Biochemist: Which surface does this nanobody cover? The target is a polymerase beta nucleotidyltransferase domain-containing protein from Planctomycetota.

Target sequence: MVATREQAIEITGKTKEALEKIYGKRLRMVCLYGSAARGQLHQDSDIDIAVILDRITDRFEEYERISQIGSDMSLSYDTLVSFLLVSESDYQNGRFAVHRIIKKEGIPA

Starting nanobody: QLQLVESGGGLVQAGGSMRLSCAASRNDLVLTMGWHRQAPGKQRELVAKIGLRASLYADSVKGRFTISRDNTKNTVYLQMNSLKVEDTAVYYCAARDYLNDETYWGQGTQVTVSS

Predicted starting complex, target first:
Amino acid sequence: MVATREQAIEITGKTKEALEKIYGKRLRMVCLYGSAARGQLHQDSDIDIAVILDRITDRFEEYERISQIGSDMSLSYDTLVSFLLVSESDYQNGRFAVHRIIKKEGIPA
Amino acid sequence: QLQLVESGGGLVQAGGSMRLSCAASRNDLVLTMGWHRQAPGKQRELVAKIGLRASLYADSVKGRFTISRDNTKNTVYLQMNSLKVEDTAVYYCAARDYLNDETYWGQGTQVTVSS
Repeated sequence: MVATREQAIEITGKTKEALEKIYGKRLRMVCLYGSAARGQLHQDSDIDIAVILDRITDRFEEYERISQIGSDMSLSYDTLVSFLLVSESDYQNGRFAVHRIIKKEGIPA
Repeated sequence: QLQLVESGGGLVQAGGSMRLSCAASRNDLVLTMGWHRQAPGKQRELVAKIGLRASLYADSVKGRFTISRDNTKNTVYLQMNSLKVEDTAVYYCAARDYLNDETYWGQGTQVTVSS
């Protein structure tokens, strides 16, 4: 259950392509972050992907819309692909530590 | 500060079934929840983990164990079927929250599978 950093970057690009079809202009950025972005993947690491949308009104509904993409990617690469939905304003403002981490070390697709 | 409370462990006969539950103390969205186990004299190993919907399993439990979660309750379940003596271990719940990017662990629940 260990993805390489190269695989993590590939997953991020494929995720962006799939999300563009769902969200169009609402999709502002797709970004790899976390241990994969730092080059520190280990056996139990998830592949952490931030999905920046223009705005988020119903977070659970948006997660439901993208859940199958996450499931398909996780199955295809035998690793857990974890999505974090982030509003553009929270990303730009760095509202929580995770948003600041994404800005600091994220690798855009 | 996120606290995880496991329940459902105990003694079961080989071939039997058991369901574990783990509830997070807060109603925050967590990125990943899962189960690890540690048999006596062994290192803790991943059993199963689940993101919002996607799940992964250790090879040794595929087809026998099913992980599921209720995101509205921050609760994860492990349905264990066709149990074997080698499944005997302390099972630990684990969770990552998205705000602090930290992993939290439960206290563990003993599962004993008798022949």

Structural biologist: It covers a helix face, neighboring strands and their loops, a patchwork of acidic and hydrophobic side chains. Every structure and binding effect I describe is computed, and none is measured.

Biochemist: Taking the starting nanobody as the reference, is Lys49→Trp with Ala54→Thr an upgrade?

Structural biologist: No, a large predicted downgrade. In the reference's CDR2, Lys49 forms a salt bridge with target Asp46 and a hydrogen bond to the target's Asp44 backbone, while Ala54 rests against target Ser71. Tryptophan cannot supply that charge, but the variant has no reliable pose, and either replacement could be responsible.

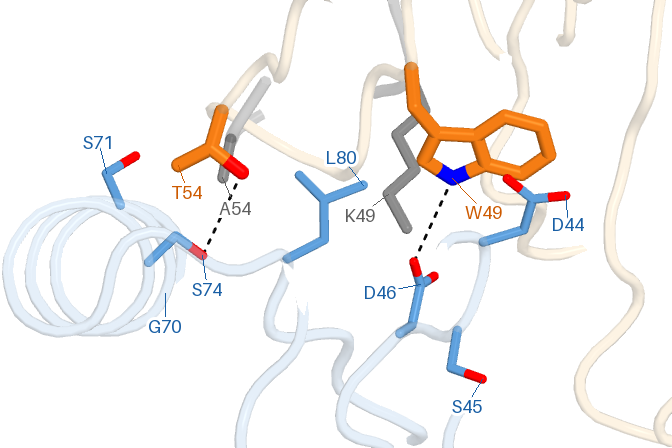
Lys49→Trp and Ala54→Thr, with old side chains gray, new ones orange, and target residues including Asp44, Asp46 and Ser71 blue. Only one of the repeated predictions is pictured each time, with dashes for its possible hydrogen bonds; the text follows the consensus of the predictions, so the two can differ.

Biochemist: Is the variant with Leu56→Val and Arg96→Tyr a stronger binder?

Structural biologist: No, it's predicted to be much weaker. Leu56 in CDR2 lies against target Asp78 and Thr79, and Arg96 in CDR3 pairs with target Asp46 and Asp48. Removing that positive charge is a plausible cause, though the variant's placement is too uncertain to show new contacts.

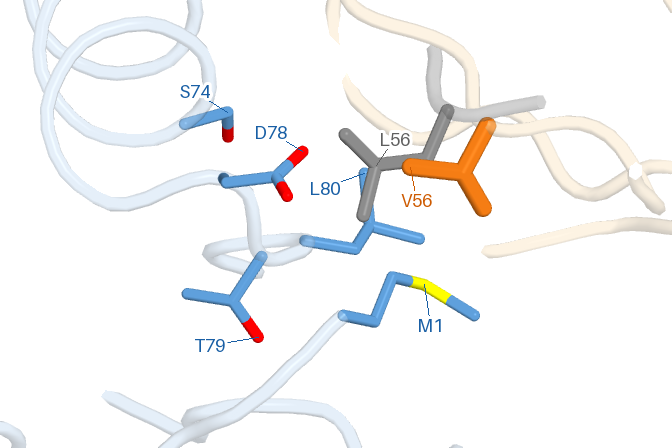
Leu56→Val beside target Asp78, Thr79 and Leu80.

Biochemist: Which direction does binding move with Ser55→Thr and Leu56→Asn?

Structural biologist: Upward in the prediction, so this becomes the reference. Asn56 keeps leucine's contact with target Thr79 and adds hydrogen bonds to target Asp78, including its backbone. Thr55 only grazes the target, where serine had no steady contact. Binder Lys62 also gains a salt bridge to that aspartate, although binder Asp59 brings a like charge close and binder Thr32 loses its hydrogen bond to target Asp46. An amide seems suited to this polar loop, but the replacements share the credit.

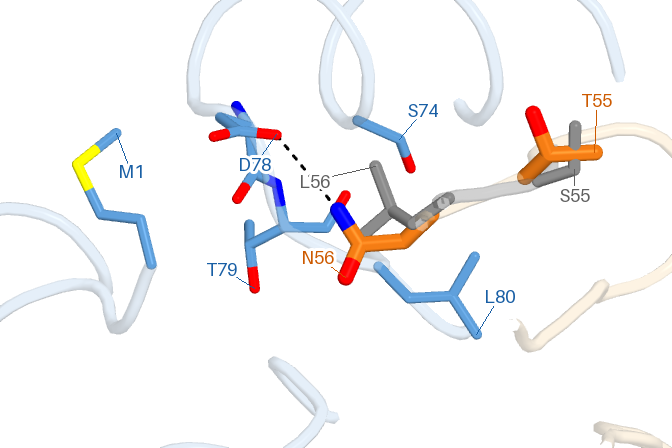
Ser55→Thr and Leu56→Asn near target Ser74, Asp78 and Thr79.

Biochemist: Does Leu31→Thr with Thr32→Ala leave binding unchanged?

Structural biologist: No, predicted binding goes down. In CDR1, Thr32 sits against target Leu80, which the smaller alanine hardly reaches. Thr31 brushes target Tyr63 and Phe83, where the reference's leucine has no steady contact, and that apparently fails to compensate.

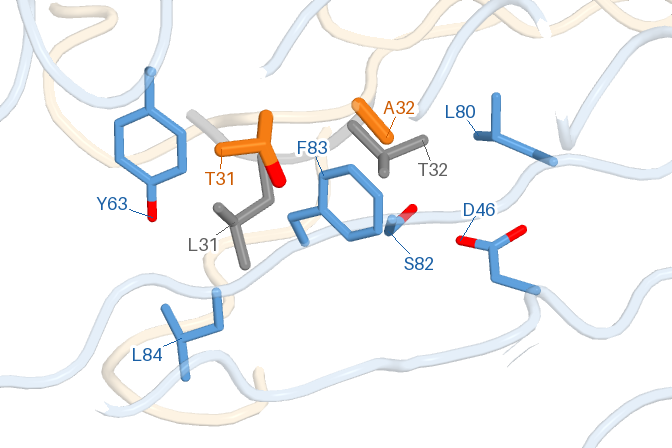
Leu31→Thr and Thr32→Ala with target Tyr63, Leu80 and Phe83.

Biochemist: Is Lys49→Pro with Thr55→Arg an upgrade?

Structural biologist: No, a steep computed downgrade. Proline removes the charge facing target Asp46 and may distort the backbone, while arginine adds bulk where threonine skims target Ser74, Thr79 and Leu80. No dependable complex emerges to distinguish those explanations.

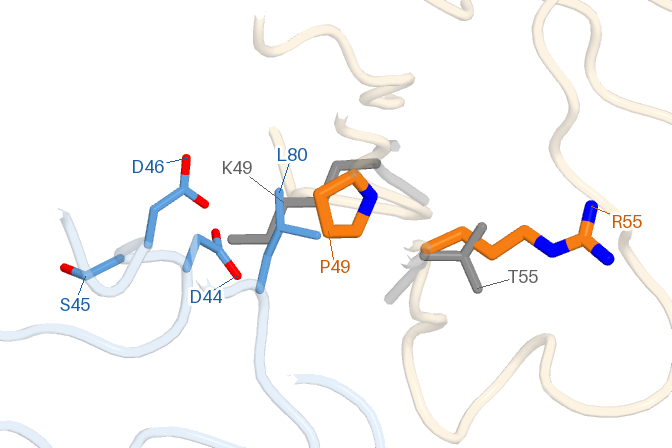
Lys49→Pro and Thr55→Arg laid onto the reference's pose, beside target Asp44, Asp46 and Leu80.

Biochemist: Does Ala54→Leu with Tyr98→His make a stronger binder?

Structural biologist: No, the prediction is a far weaker one. Ala54 lightly touches the target helix around Gly70 and Ser71, and Tyr98 in CDR3 just reaches target Val98. Leucine might crowd the helix, but without a trustworthy pose the cause stays open.

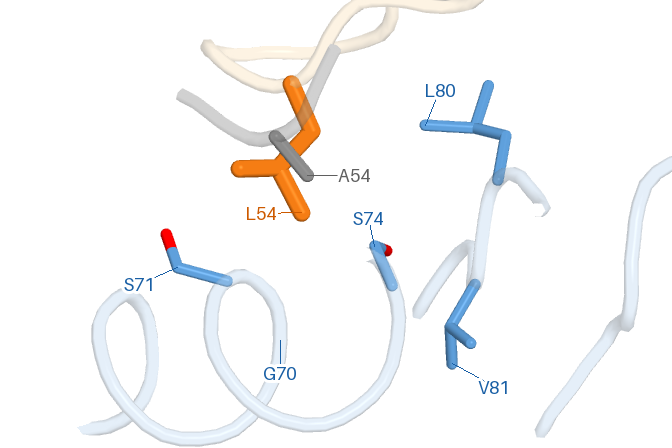
Ala54→Leu beside target Gly70, Ser71 and Ser74.

Biochemist: Which way does binding move with Tyr98→Leu alone?

Structural biologist: Sharply upward, as modelled, making this the reference. Where tyrosine grazes only target Val98, leucine also brushes target Ser82, Phe83 and Leu84. A compact hydrophobic side chain may fit this strand better, although such light contacts hardly explain so large a gain.

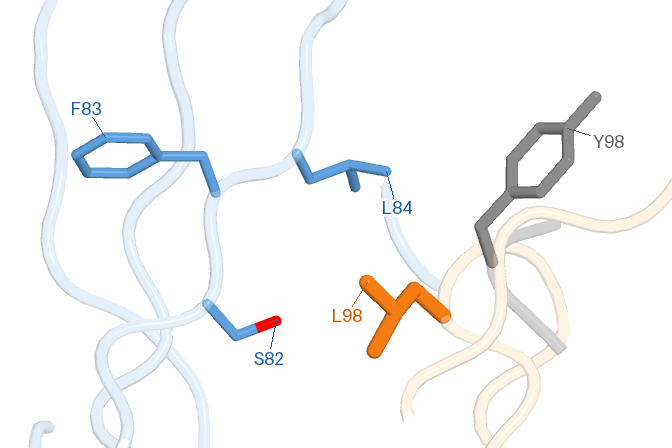
Tyr98→Leu beside target Ser82, Phe83 and Leu84.

Biochemist: Do Arg96→Asn and Leu98→Thr leave binding unchanged?

Structural biologist: No, computed binding falls a long way. Short, neutral asparagine cannot reproduce arginine's salt bridges to target Asp46 and Asp48, and threonine offers the strand less hydrophobic surface than leucine. That is inference, since the variant has no convincing placement.

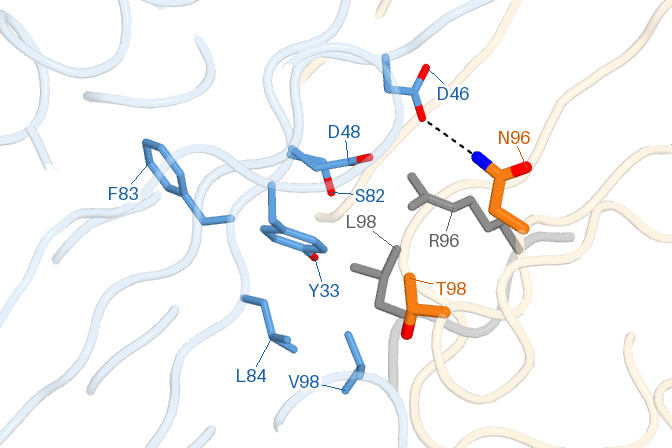
Arg96→Asn and Leu98→Thr with target Asp46, Asp48 and Leu84.

Biochemist: Is Arg96→Tyr with Leu99→Met an upgrade?

Structural biologist: No, a major predicted downgrade. In the reference, Leu99 leans on target Phe96 and shares a backbone hydrogen bond with target Val98. The new contacts are uncertain, but every variant so far lacking Arg96 fares badly, which points toward its pairing with the target's aspartates.

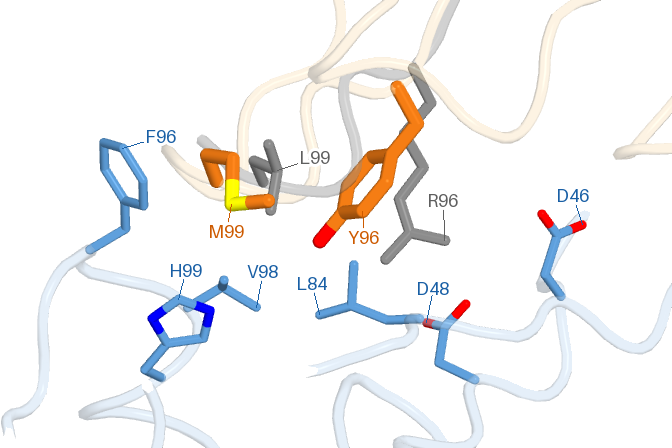
Arg96→Tyr and Leu99→Met with target Asp46, Asp48, Phe96 and Val98.

Biochemist: Is the variant with just Leu98→Thr a stronger binder?

Structural biologist: No, it's expected to be weaker. Threonine still grazes target Leu84 and Val98 but loses Ser82 and Phe83, and binder Arg53 loses its hydrogen bond to target Ser67. Leucine's hydrophobic reach seems useful. The drop is milder than with Arg96→Asn included, suggesting that losing the arginine carries its own cost.

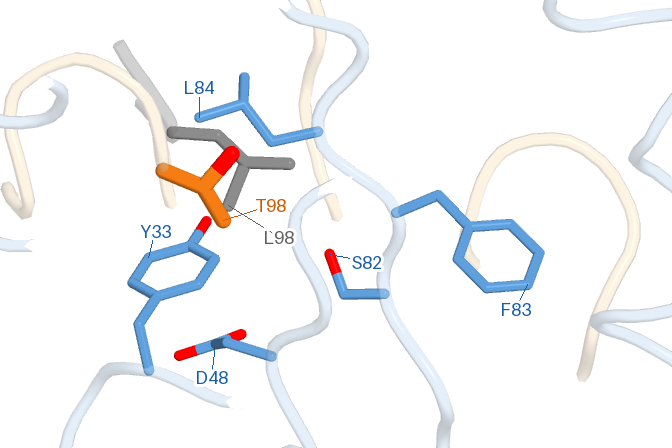
Leu98→Thr beside target Ser82, Phe83 and Leu84.

Biochemist: Where does binding go with Arg53→Lys and Asn56→Gln?

Structural biologist: Far downward, by prediction. In CDR2, lysine keeps arginine's hydrogen bond to target Gln68 but loses the salt bridge to target Glu64 and the hydrogen bond to target Ser67. Glutamine stays against target Thr79 without asparagine's bond to Asp78. Both replacements conserve chemical character, so length and geometry probably matter.

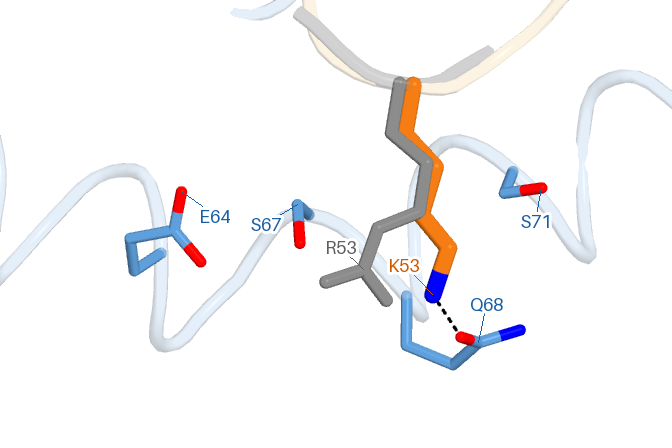
Arg53→Lys with target Glu64, Ser67, Gln68 and Ser71.

Biochemist: Does Leu52→Tyr with Asn100→Thr leave binding unchanged?

Structural biologist: No, predicted binding goes up, and both enter the reference. Leu52 in CDR2 contacts target Tyr63, whereas tyrosine spreads across the helix at Phe60, Tyr63, Glu64 and Ser67, and hydrogen-bonds to Glu64. Binder Leu29 also settles onto that helix, though binder Arg53 loses its hydrogen bond to target Ser67. In CDR3, Thr100 gives up asparagine's faint touch on target Phe96. A ring with a polar tip plausibly suits this aromatic and acidic patch, but its effect isn't isolated.

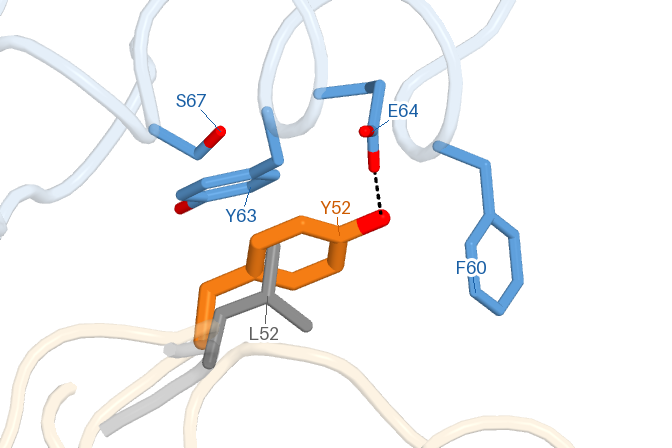
Leu52→Tyr with target Phe60, Tyr63, Glu64 and Ser67.

Biochemist: Is Leu99→Gly an upgrade?

Structural biologist: No, more of a predicted sidegrade, so the reference stays. Leu99 now only skims target Leu84 and Val98, and glycine still brushes the latter. Binder Leu98 gains a backbone hydrogen bond to target Tyr33, while binder Leu29 leaves the helix. Those changes may offset each other.

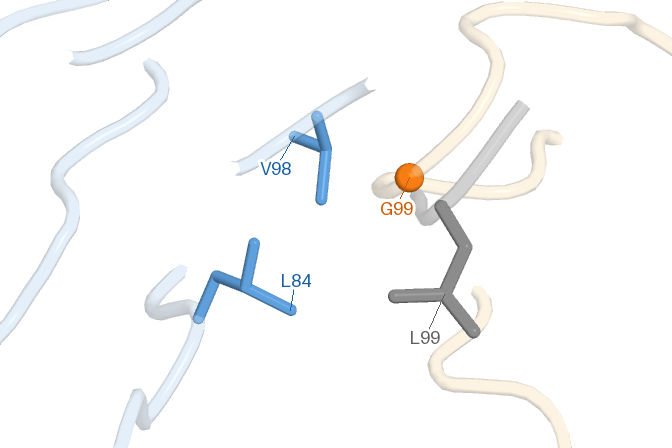
Leu99→Gly beside target Leu84 and Val98.

Biochemist: Is the variant with Val30→Tyr and Leu99→Met a stronger binder?

Structural biologist: No, it's predicted to bind about as well, and neither is kept. Tyr30 in CDR1 retains valine's contact with target Leu84 and hydrogen-bonds to target Arg59. Met99 lies more firmly than leucine against the target, at Phe96 and Val98, but binder Tyr52 loses target Phe60. Added contacts need not bring a net gain.

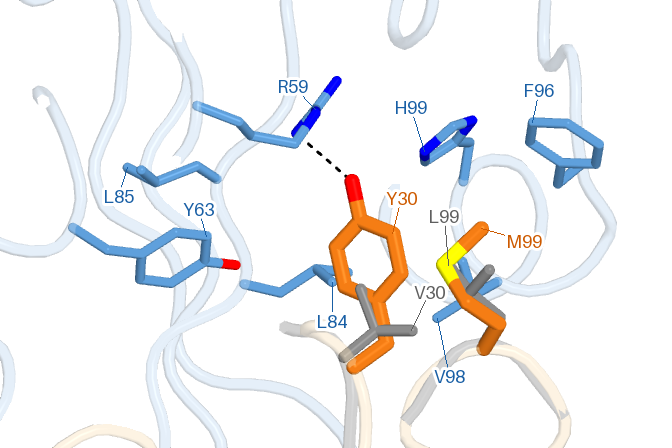
Val30→Tyr and Leu99→Met with target Arg59, Leu84, Phe96 and Val98.

Biochemist: Which direction does binding take with Tyr52→Leu and Asn56→Leu?

Structural biologist: Steeply downward in the model. Leu52 retains target Tyr63 and Ser67 but loses Phe60 and Glu64. Leu56 rests against target Asp78 without asparagine's hydrogen bond. Binder Arg53 regains its bond to target Ser67, apparently too little to offset losses at both sites.

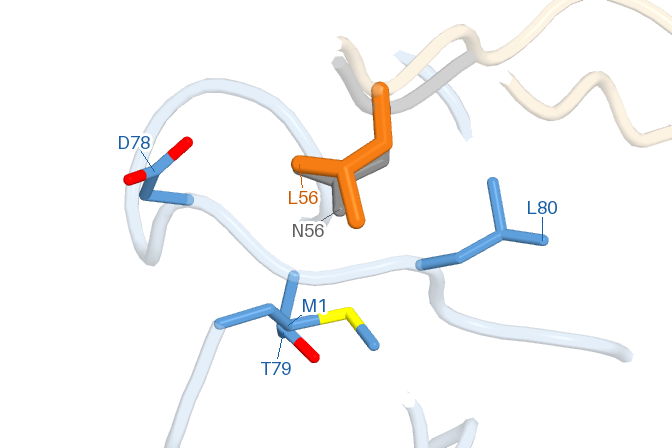
Asn56→Leu with target Met1, Asp78, Thr79 and Leu80.

Biochemist: Does Leu29→Phe with Asn56→Leu leave binding unchanged?

Structural biologist: No, computed binding goes down. Leu29 in CDR1 nestles against target Arg59, Phe60 and Tyr63, whereas phenylalanine finds no steady contact. Leu56 again lacks the hydrogen bond to target Asp78 and loses target Met1 and Leu80. Either replacement could contribute.

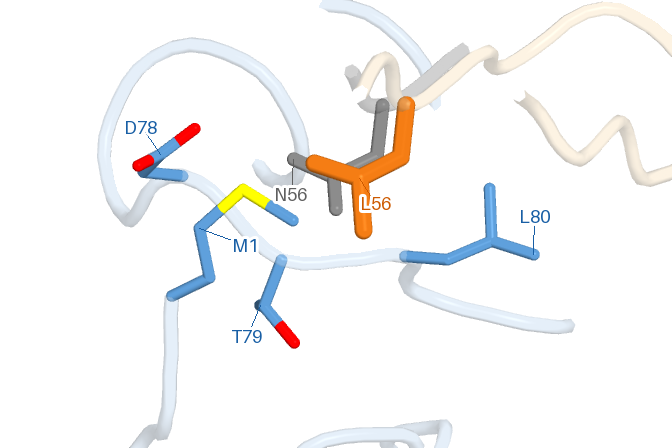
Asn56→Leu beside target Met1, Asp78, Thr79 and Leu80.

Biochemist: Is Lys49→Met an upgrade?

Structural biologist: No, a severe predicted downgrade. Lysine's contacts with target Asp44, Asp46 and Leu80 disappear, methionine makes no lasting ones, and the nanobody adopts a different pose. Since methionine is similar in size but uncharged, lysine's charged tip probably helps anchor the binder.

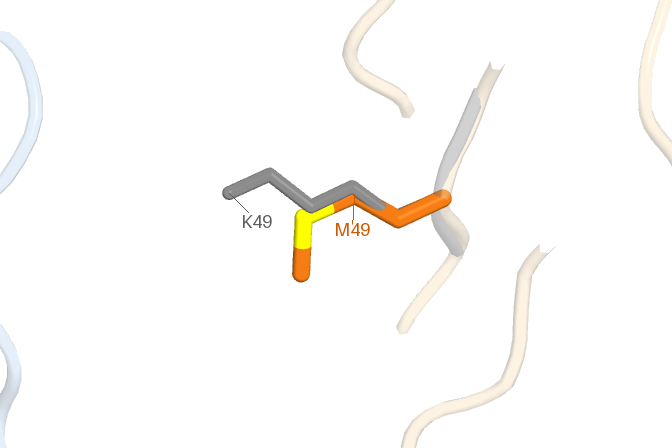
Lys49→Met with the reference laid onto the new pose, and no target residue close enough to draw.

Biochemist: Which design comes out best overall?

Structural biologist: The one carrying Leu52→Tyr, Ser55→Thr, Leu56→Asn, Tyr98→Leu and Asn100→Thr. It has a confidently modelled interface and is predicted to bind far better than the start.

Final nanobody: QLQLVESGGGLVQAGGSMRLSCAASRNDLVLTMGWHRQAPGKQRELVAKIGYRATNYADSVKGRFTISRDNTKNTVYLQMNSLKVEDTAVYYCAARDLLTDETYWGQGTQVTVSS

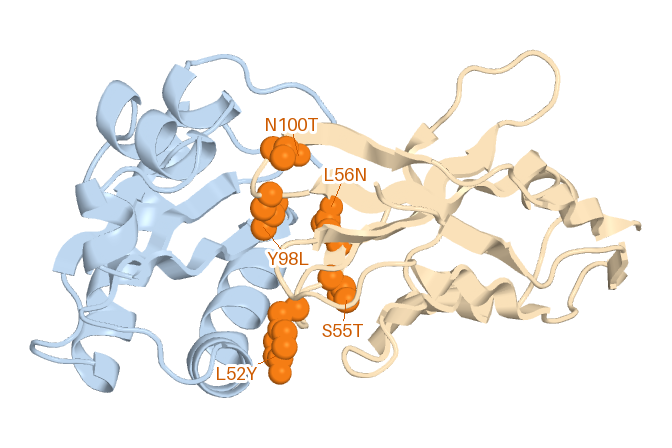
The whole final complex, with the target pale blue, the binder pale orange, and side chains that differ from the start as orange spheres.

Biochemist: So what does this target want from a binder?

Structural biologist: The predictions favor positive charges facing its acidic residues: binder Lys49 at target Asp46, binder Arg96 at target Asp46 and Asp48, and binder Arg53 at target Glu64. They also favor tyrosine at binder position 52 and leucine at 29 against the helix, asparagine at 56 beside target Asp78, threonine at 32 against target Leu80, and leucine at 98 along the strand. Of these, only positions 49 and 98 are isolated by single replacements. Binder position 99 appears tolerant.

They argue against neutralizing binder positions 49 or 96, putting tyrosine or threonine at 98, or giving up the hydrogen bonds at 52 and 56. Even conservative replacements look risky where a polar contact depends on a side chain's reach.